# Substitutions in a minibinder against prefoldin subunit alpha

The target is prefoldin subunit alpha from Candidatus Pacearchaeota: MKEKNEIDAEKIFQLKLFEKRINELQQQIQVIEEKINEIEYLKNGLDEIENSNDKEILSQIGPGIFVKTKLIENKKVFVDIGSKNICEKSIEEAKEFLTRQIKKIRDVREELVEEIEKIIKNLQEGKF

The starting binder has 63 residues: MKSVKLVRDMTEDELMDLFERIYKEGIMSKESTLKLAKLVGQVSGMTPSEIKEFVKRAKKILQ

Co-folded model of the target and the binder:
């Protein structure tokens, strides 16, 4: 048999779990959006390498300090495909790899969005 | 264009009414309600500027 104090404690605990989940979702969405932005930026960088006709570029070695370098190869790059496993890929293959990574990340994002929609539904309907 | 449907086909006005209700009914703290508002903006495809204004509106409602 539940006492009134036990019922109140269960409600308070459930509300705290609910608030904890919202905070976790906020952090997860933020990390995912940052990761997508990083990968999109990297894809743009691959285009710049492929379009480098003169093959002399300024390479940054620190804040505000650049050295003149020659791009030895503008048709292939080396990609860490996980756990320091470095693979040689053409620019197109590297872009395809990055596109697949974005798709996986967007699939995870969609799962989080579905969870957020369930939360909103429960709040609309007063279910806790 | 505030009648545009956002999360779960809710308008911005409907979402603000929800945020006010869940705060005033004691379901969630002000802080957590504002975090939910930011989440809603993020997953609704709002720009950072739109999210800032959306959350600012929620803050006013929760005062």
């Amino acid at each position: 048999m539940k006492e009134k104090n036990e019922i109140d404690a269960e409600k308070i605990f459930q509300l705290k779990l609910f608030e904890k989940r919202i905070n976790e979702l906020q952090q997860q969405i933020q990390v995912i959006e940052e990761k997508i932005n990083e990968i999109e930026y990297l894809k743009n960088g691959l285009d710049e390498i492929e379009n480098s006709n003169d093959k002399e570029i300024l390479s940054q070695i620190g804040p505000g300090i650049f050295v003149k370098t020659k791009l030895i190869e503008n048709k292939k790059v080396f990609v860490d495909i996980g756990s320091k496993n470095i693979c040689e890929k053409s620019i197109e293959e590297a872009k395809e790899f990055l596109t697949r990574q974005i798709k996986k990340i967007r699939d995870v994002r969609e799962e989080l969005v579905e969870e957020i929609e369930k939360i909103i539904k429960n709040l609309q309907e007063g279910k806790f | 264009m505030k009648s545009v449907k956002l999360v779960r086909d809710m308008t911005e006005d409907e979402l603000m009414d929800l945020f006010e209700r869940i705060y005033k009914e004691g379901i969630m703290s002000k802080e957590s309600t504002l975090k939910l508002a930011k989440l809603v903006g993020q997953v609704s495809g709002m720009t950072p500027s739109e999210i800032k204004e959306f959350v600012k509106r929620a803050k006013k409602i929760l005062q």

The site lies mainly along two target helices, where hydrophobic I22, L25, I29, V113, I116, I120 and L123 are bordered by polar E19, N23, E117 and Q124. The binder meets it with an N-terminal loop, two helices and their connecting loop. Below, target residues are always labelled as such; all others belong to the binder. All structures and binding effects are computed, not measured experimentally.

## G26I + S29L

G26I + S29L, in the connecting loop, brings a large predicted loss. Originally, G26 grazes target L15 and the S29 backbone hydrogen-bonds to target E19. The variant cannot be placed reliably. The loop may need glycine's flexibility or a small polar residue at 29.

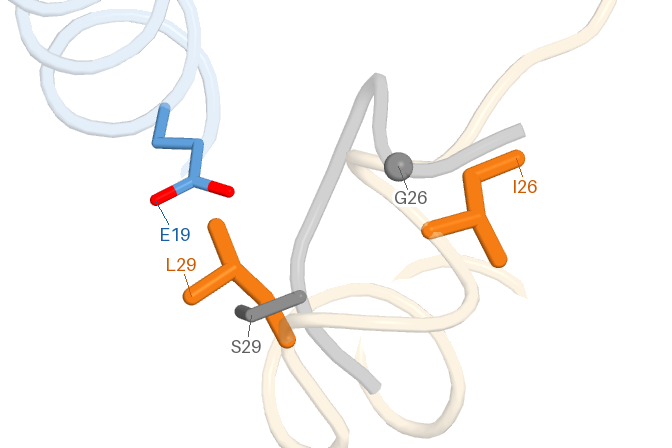
G26I + S29L laid onto the earlier pose near target E19, with old side chains gray, new ones orange and target residues blue. Dashes in these pictures mark polar contacts in a single prediction; only those that persist from model to model count as bonds in the text.

## V7A + L39A

With V7A + L39A, predicted affinity decreases sharply. V7, in the N-terminal loop, rests on target E117 and I120, while L39 in helix 2 lies against target L25, Q26, I29 and I116. No dependable pose emerges with the alanines, plausibly because too much hydrophobic surface is removed.

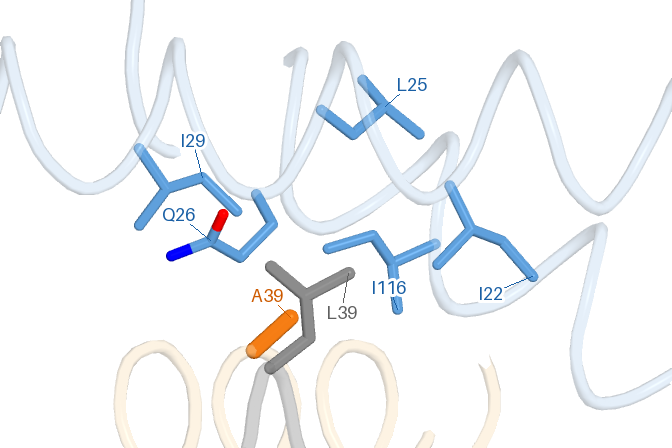
L39A with target I22, L25, Q26, I29 and I116.

## I27L + V43I

The modelled interaction gets stronger with I27L + V43I, and both are carried forward. Loop residue 27 moves from target F128 to target L123. In helix 2, I43 keeps valine's partners, target V113 and I116, and its extra carbon may fill that patch better. The N-terminal loop also rearranges: R8 loses its packing, V4 meets target K121 and E125, and the K5 backbone bonds to target Q124. Neither substitution can be credited alone.

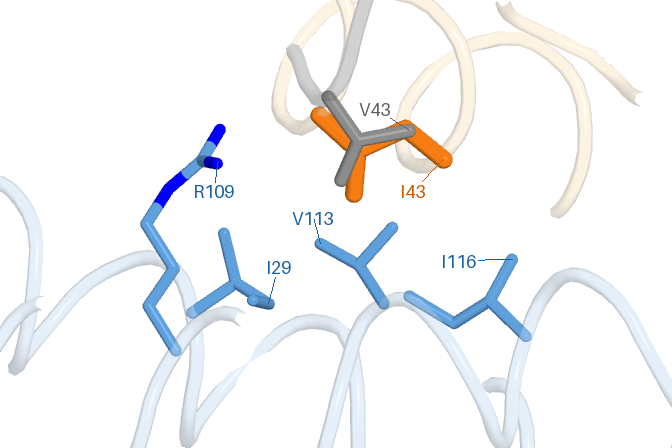
V43I with target I29, R109, V113 and I116.

## L6P + K35Y

L6P + K35Y is predicted to diminish binding greatly. Beforehand, loop residue L6 touches target E117, and K35 in helix 2 hydrogen-bonds to target N23; afterwards, the binder's placement is uncertain. Proline may distort the loop backbone, or tyrosine may fit the polar border poorly.

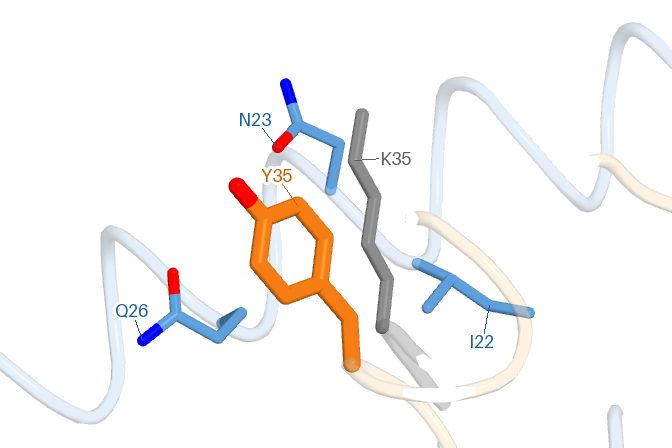
K35Y with target I22, N23 and Q26.

## L27W + V40M

The predicted effect of L27W + V40M is negative. W27 adds target L15 and F128 to its contact with target L123, and M40 in helix 2 settles on target I120, which valine only skims. However, the backbone bonds from K5 and V7 to target Q124 and E117 disappear. The added bulk seems not to repay that loss.

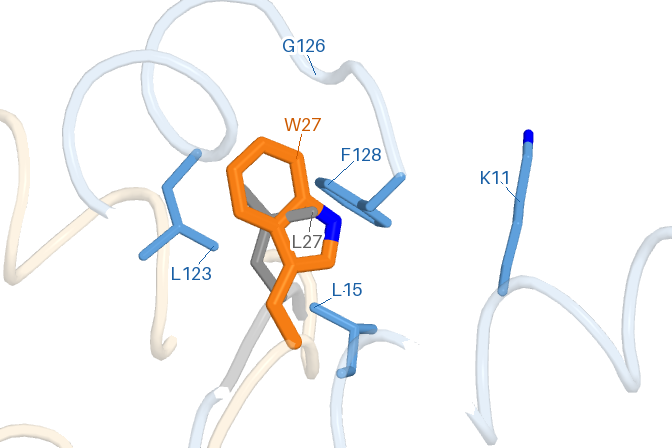
L27W with target K11, L15, L123, G126 and F128.

## L6E + L18K

L6E + L18K makes the modelled interaction much weaker. The leucines contact target E117 and Q124, respectively, and their replacement leaves no credible pose. Glutamate at 6 would face a like charge, while lysine at 18 may disrupt hydrophobic packing around helix 1.

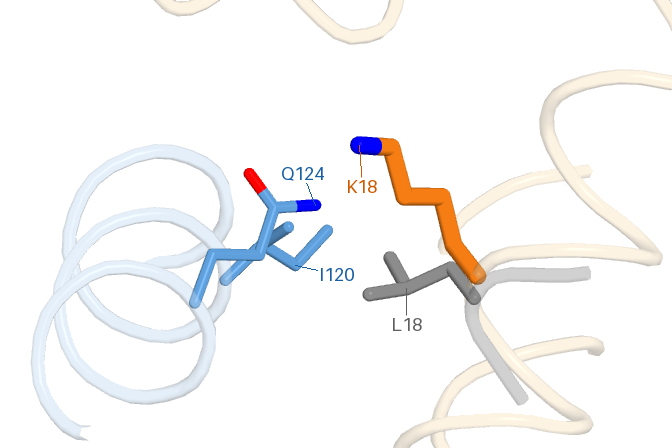
L18K with target I120 and Q124.

## M10F + Q42L

A large predicted loss follows M10F + Q42L. Loop residue F10 engages target I120 and Q124, where methionine hardly reaches the latter. In helix 2, L42 retains the backbone bond to target R109 but gives up glutamine's packing on target I29 and hydrogen bond to target Q30. V4 and K5 also lose contacts, so the cost could arise at either end of the interface.

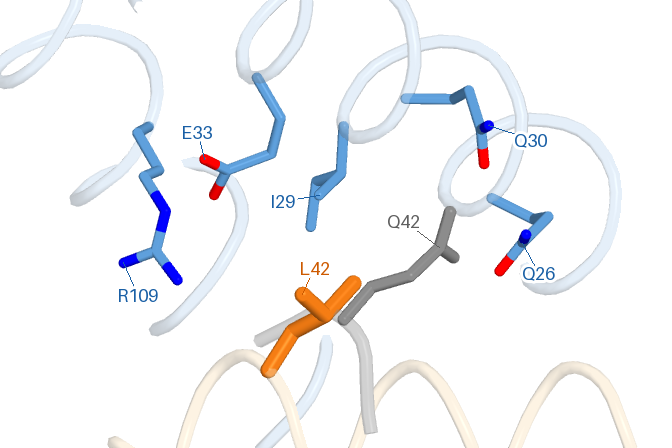
Q42L with target Q26, I29, Q30, E33 and R109.

## M28N + L39N

Predicted affinity decreases steeply with M28N + L39N. M28 in the connecting loop covers target E19 and I22, and L39 occupies the patch around target L25 and I116. The variant has no trustworthy pose, probably because short polar amides suit these largely nonpolar surfaces poorly.

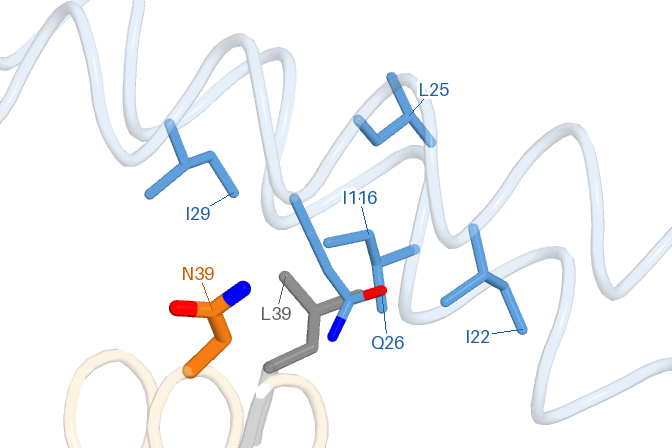
L39N with target I22, L25, Q26, I29 and I116.

## L18R + I43K

L18R + I43K has a strongly negative predicted effect. In the best design so far, L18 lies against target Q124 and I43 against target V113 and I116. The new contacts cannot be assigned, but burying a charge at either helical position is likely to be costly.

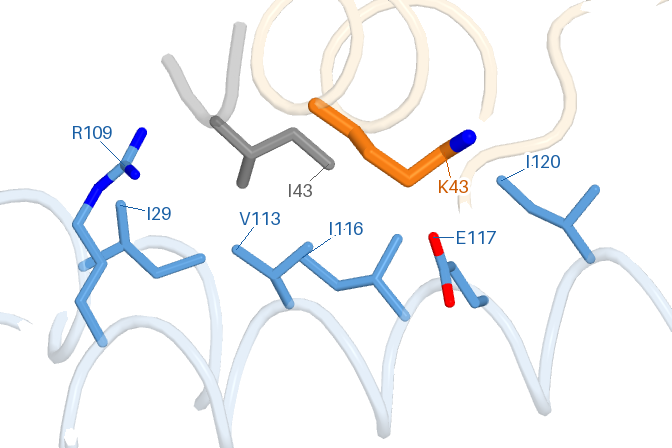
I43K with target I29, R109, V113, I116, E117 and I120.

## L6R + V7A

L6R + V7A is predicted to boost binding and becomes the best design so far. R6 still lies on target E117 and adds a salt bridge to target E114, while neighbouring R8 pairs with both glutamates. A7 no longer packs against target E117, but keeps its backbone bond there and its contact with target I120. Charge complementarity is a plausible cause. Alanine's acceptability here also suggests that L39A drives the loss in V7A + L39A.

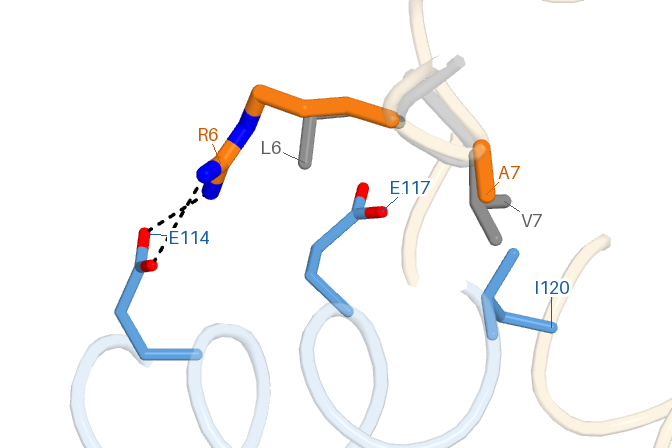
L6R + V7A with target E114, E117 and I120.

## R6K + L18S

The modelled interaction gets far weaker with R6K + L18S. Lysine stays on target E117 but loses the salt bridge to target E114, and serine replaces leucine's packing on target Q124 with a hydrogen bond. V4 and K5 also lose contacts with that glutamine. Arginine's reach, leucine's nonpolar bulk or both may be needed.

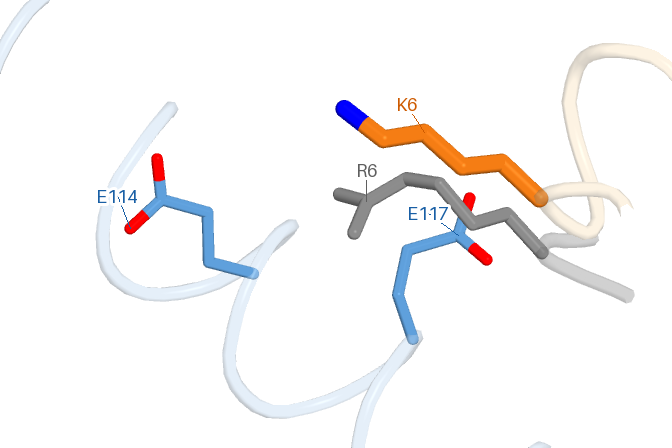
R6K with target E114 and E117.

## R21W + M28F

R21W + M28F yields a predicted gain, and both substitutions are kept. In helix 1, residue 21 trades hydrogen bonds to the backbone of target L123 and Q124 for packing against target I7, G126 and K127. F28 preserves methionine's contacts with target E19 and I22 and adds target F18 and L123, spanning both helices. The broad rings probably cover the surface more fully, although their contributions are not separated.

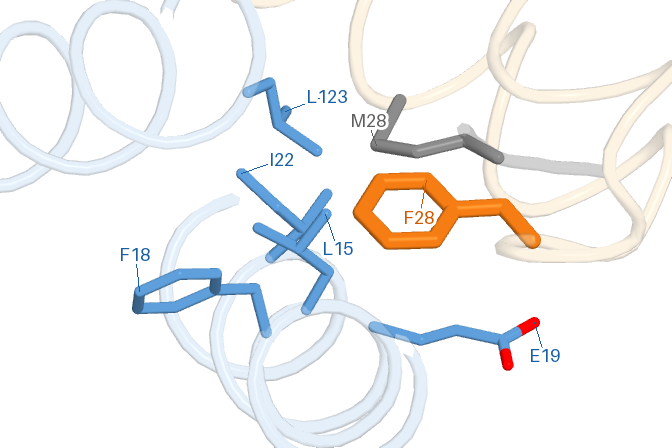
M28F with target L15, F18, E19, I22 and L123.

## S3K + K38R

S3K + K38R leaves predicted affinity essentially unchanged and is not retained. Loop residue 3 only brushes target Q124 in either form, and residue 38 in helix 2 loses a marginal contact with target Q26. Both positions appear peripheral.

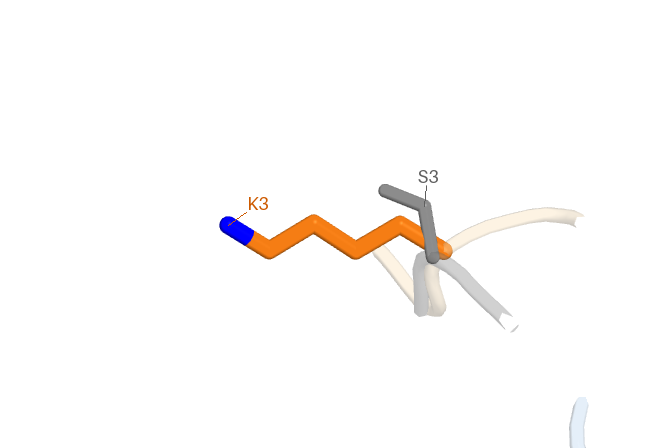
S3K, with no target residue near enough to draw.

## R8K + K35Q

The predicted effect of R8K + K35Q is about neutral, so the best design so far stands. The backbone bond from residue 8 to target E117 and the hydrogen bond from residue 35 to target N23 both fade to slight contacts, suggesting that neither is essential.

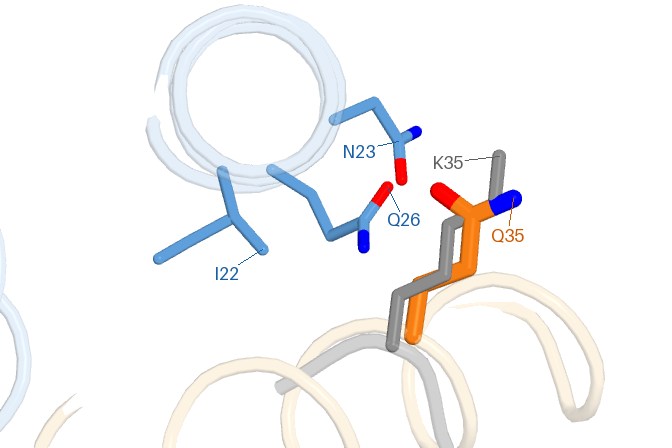
K35Q with target I22, N23 and Q26.

## F28A + L39F

F28A + L39F produces a large predicted loss. A28 reaches only target F18, abandoning target E19, I22 and L123. F39 keeps most of leucine's partners but loses target I29, and the bonds from S32 and Q42 to target N23 and R109 vanish. Alanine probably leaves a gap, and the ring at 39 may displace helix 2.

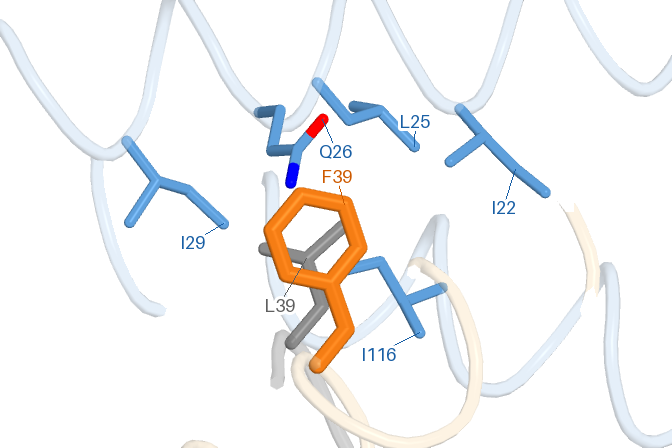
L39F with target I22, L25, Q26, I29 and I116.

## R8K + K38R

Modelled binding hardly changes with R8K + K38R, which is not adopted. K8 again loses the backbone bond to target E117, while residue 38 remains at the fringe of target Q26. Both exchanges preserve charge, which may explain the tolerance.

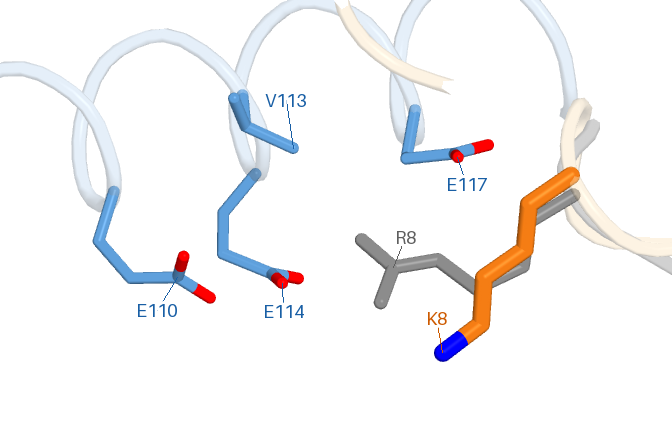
R8K with target E110, V113, E114 and E117.

## R8F + E25Y

R8F + E25Y is predicted to diminish binding severely. F8 lies against target E117 and I120 in place of the backbone bond to the glutamate. Y25 in helix 1 just reaches target F128, whereas E25 has no stable partner. The binder shifts, and V4 and K5 lose their hold on target Q124, perhaps because the ring at 8 pulls the loop out of position.

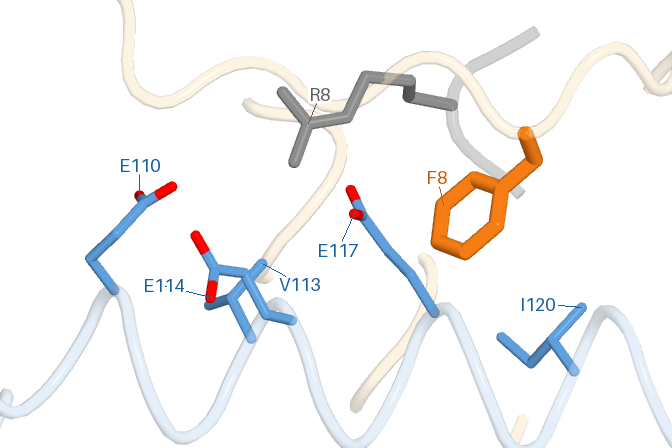
R8F with target E110, V113, E114, E117 and I120.

## L6R + V7A + R21W + I27L + M28F + V43I

The best design overall combines these six substitutions, for a large predicted gain over the start: MKSVKRARDMTEDELMDLFEWIYKEGLFSKESTLKLAKLVGQISGMTPSEIKEFVKRAKKILQ

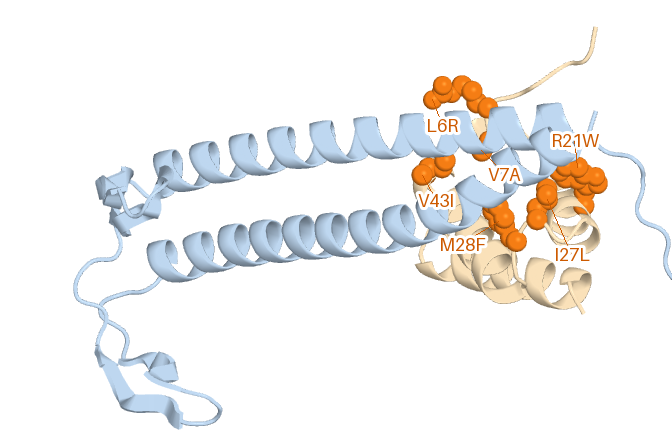
The final complex, with the target pale blue, the binder pale orange and side chains that differ from the start as orange spheres.

The predictions favor a fitted hydrophobic core: phenylalanine at 28 between target F18, I22 and L123, leucine at 39 against target L25, I29 and I116, and isoleucine at 43 on target V113 and I116. Leucines at 18 and 27 and tryptophan at 21 extend this surface. At the border, they favor arginine at 6 facing target E114, an N-terminal backbone bonded to target E117 and Q124, and retention of G26, S29 and Q42. Positions 3, 8, 35 and 38 tolerate the polar exchanges tried.

Because substitutions come in pairs, these individual preferences remain inferences. The predictions argue against shrinking the core side chains or making them polar, placing acid beside the target's glutamates, and adding bulk that gains local contacts while loosening the N-terminal loop.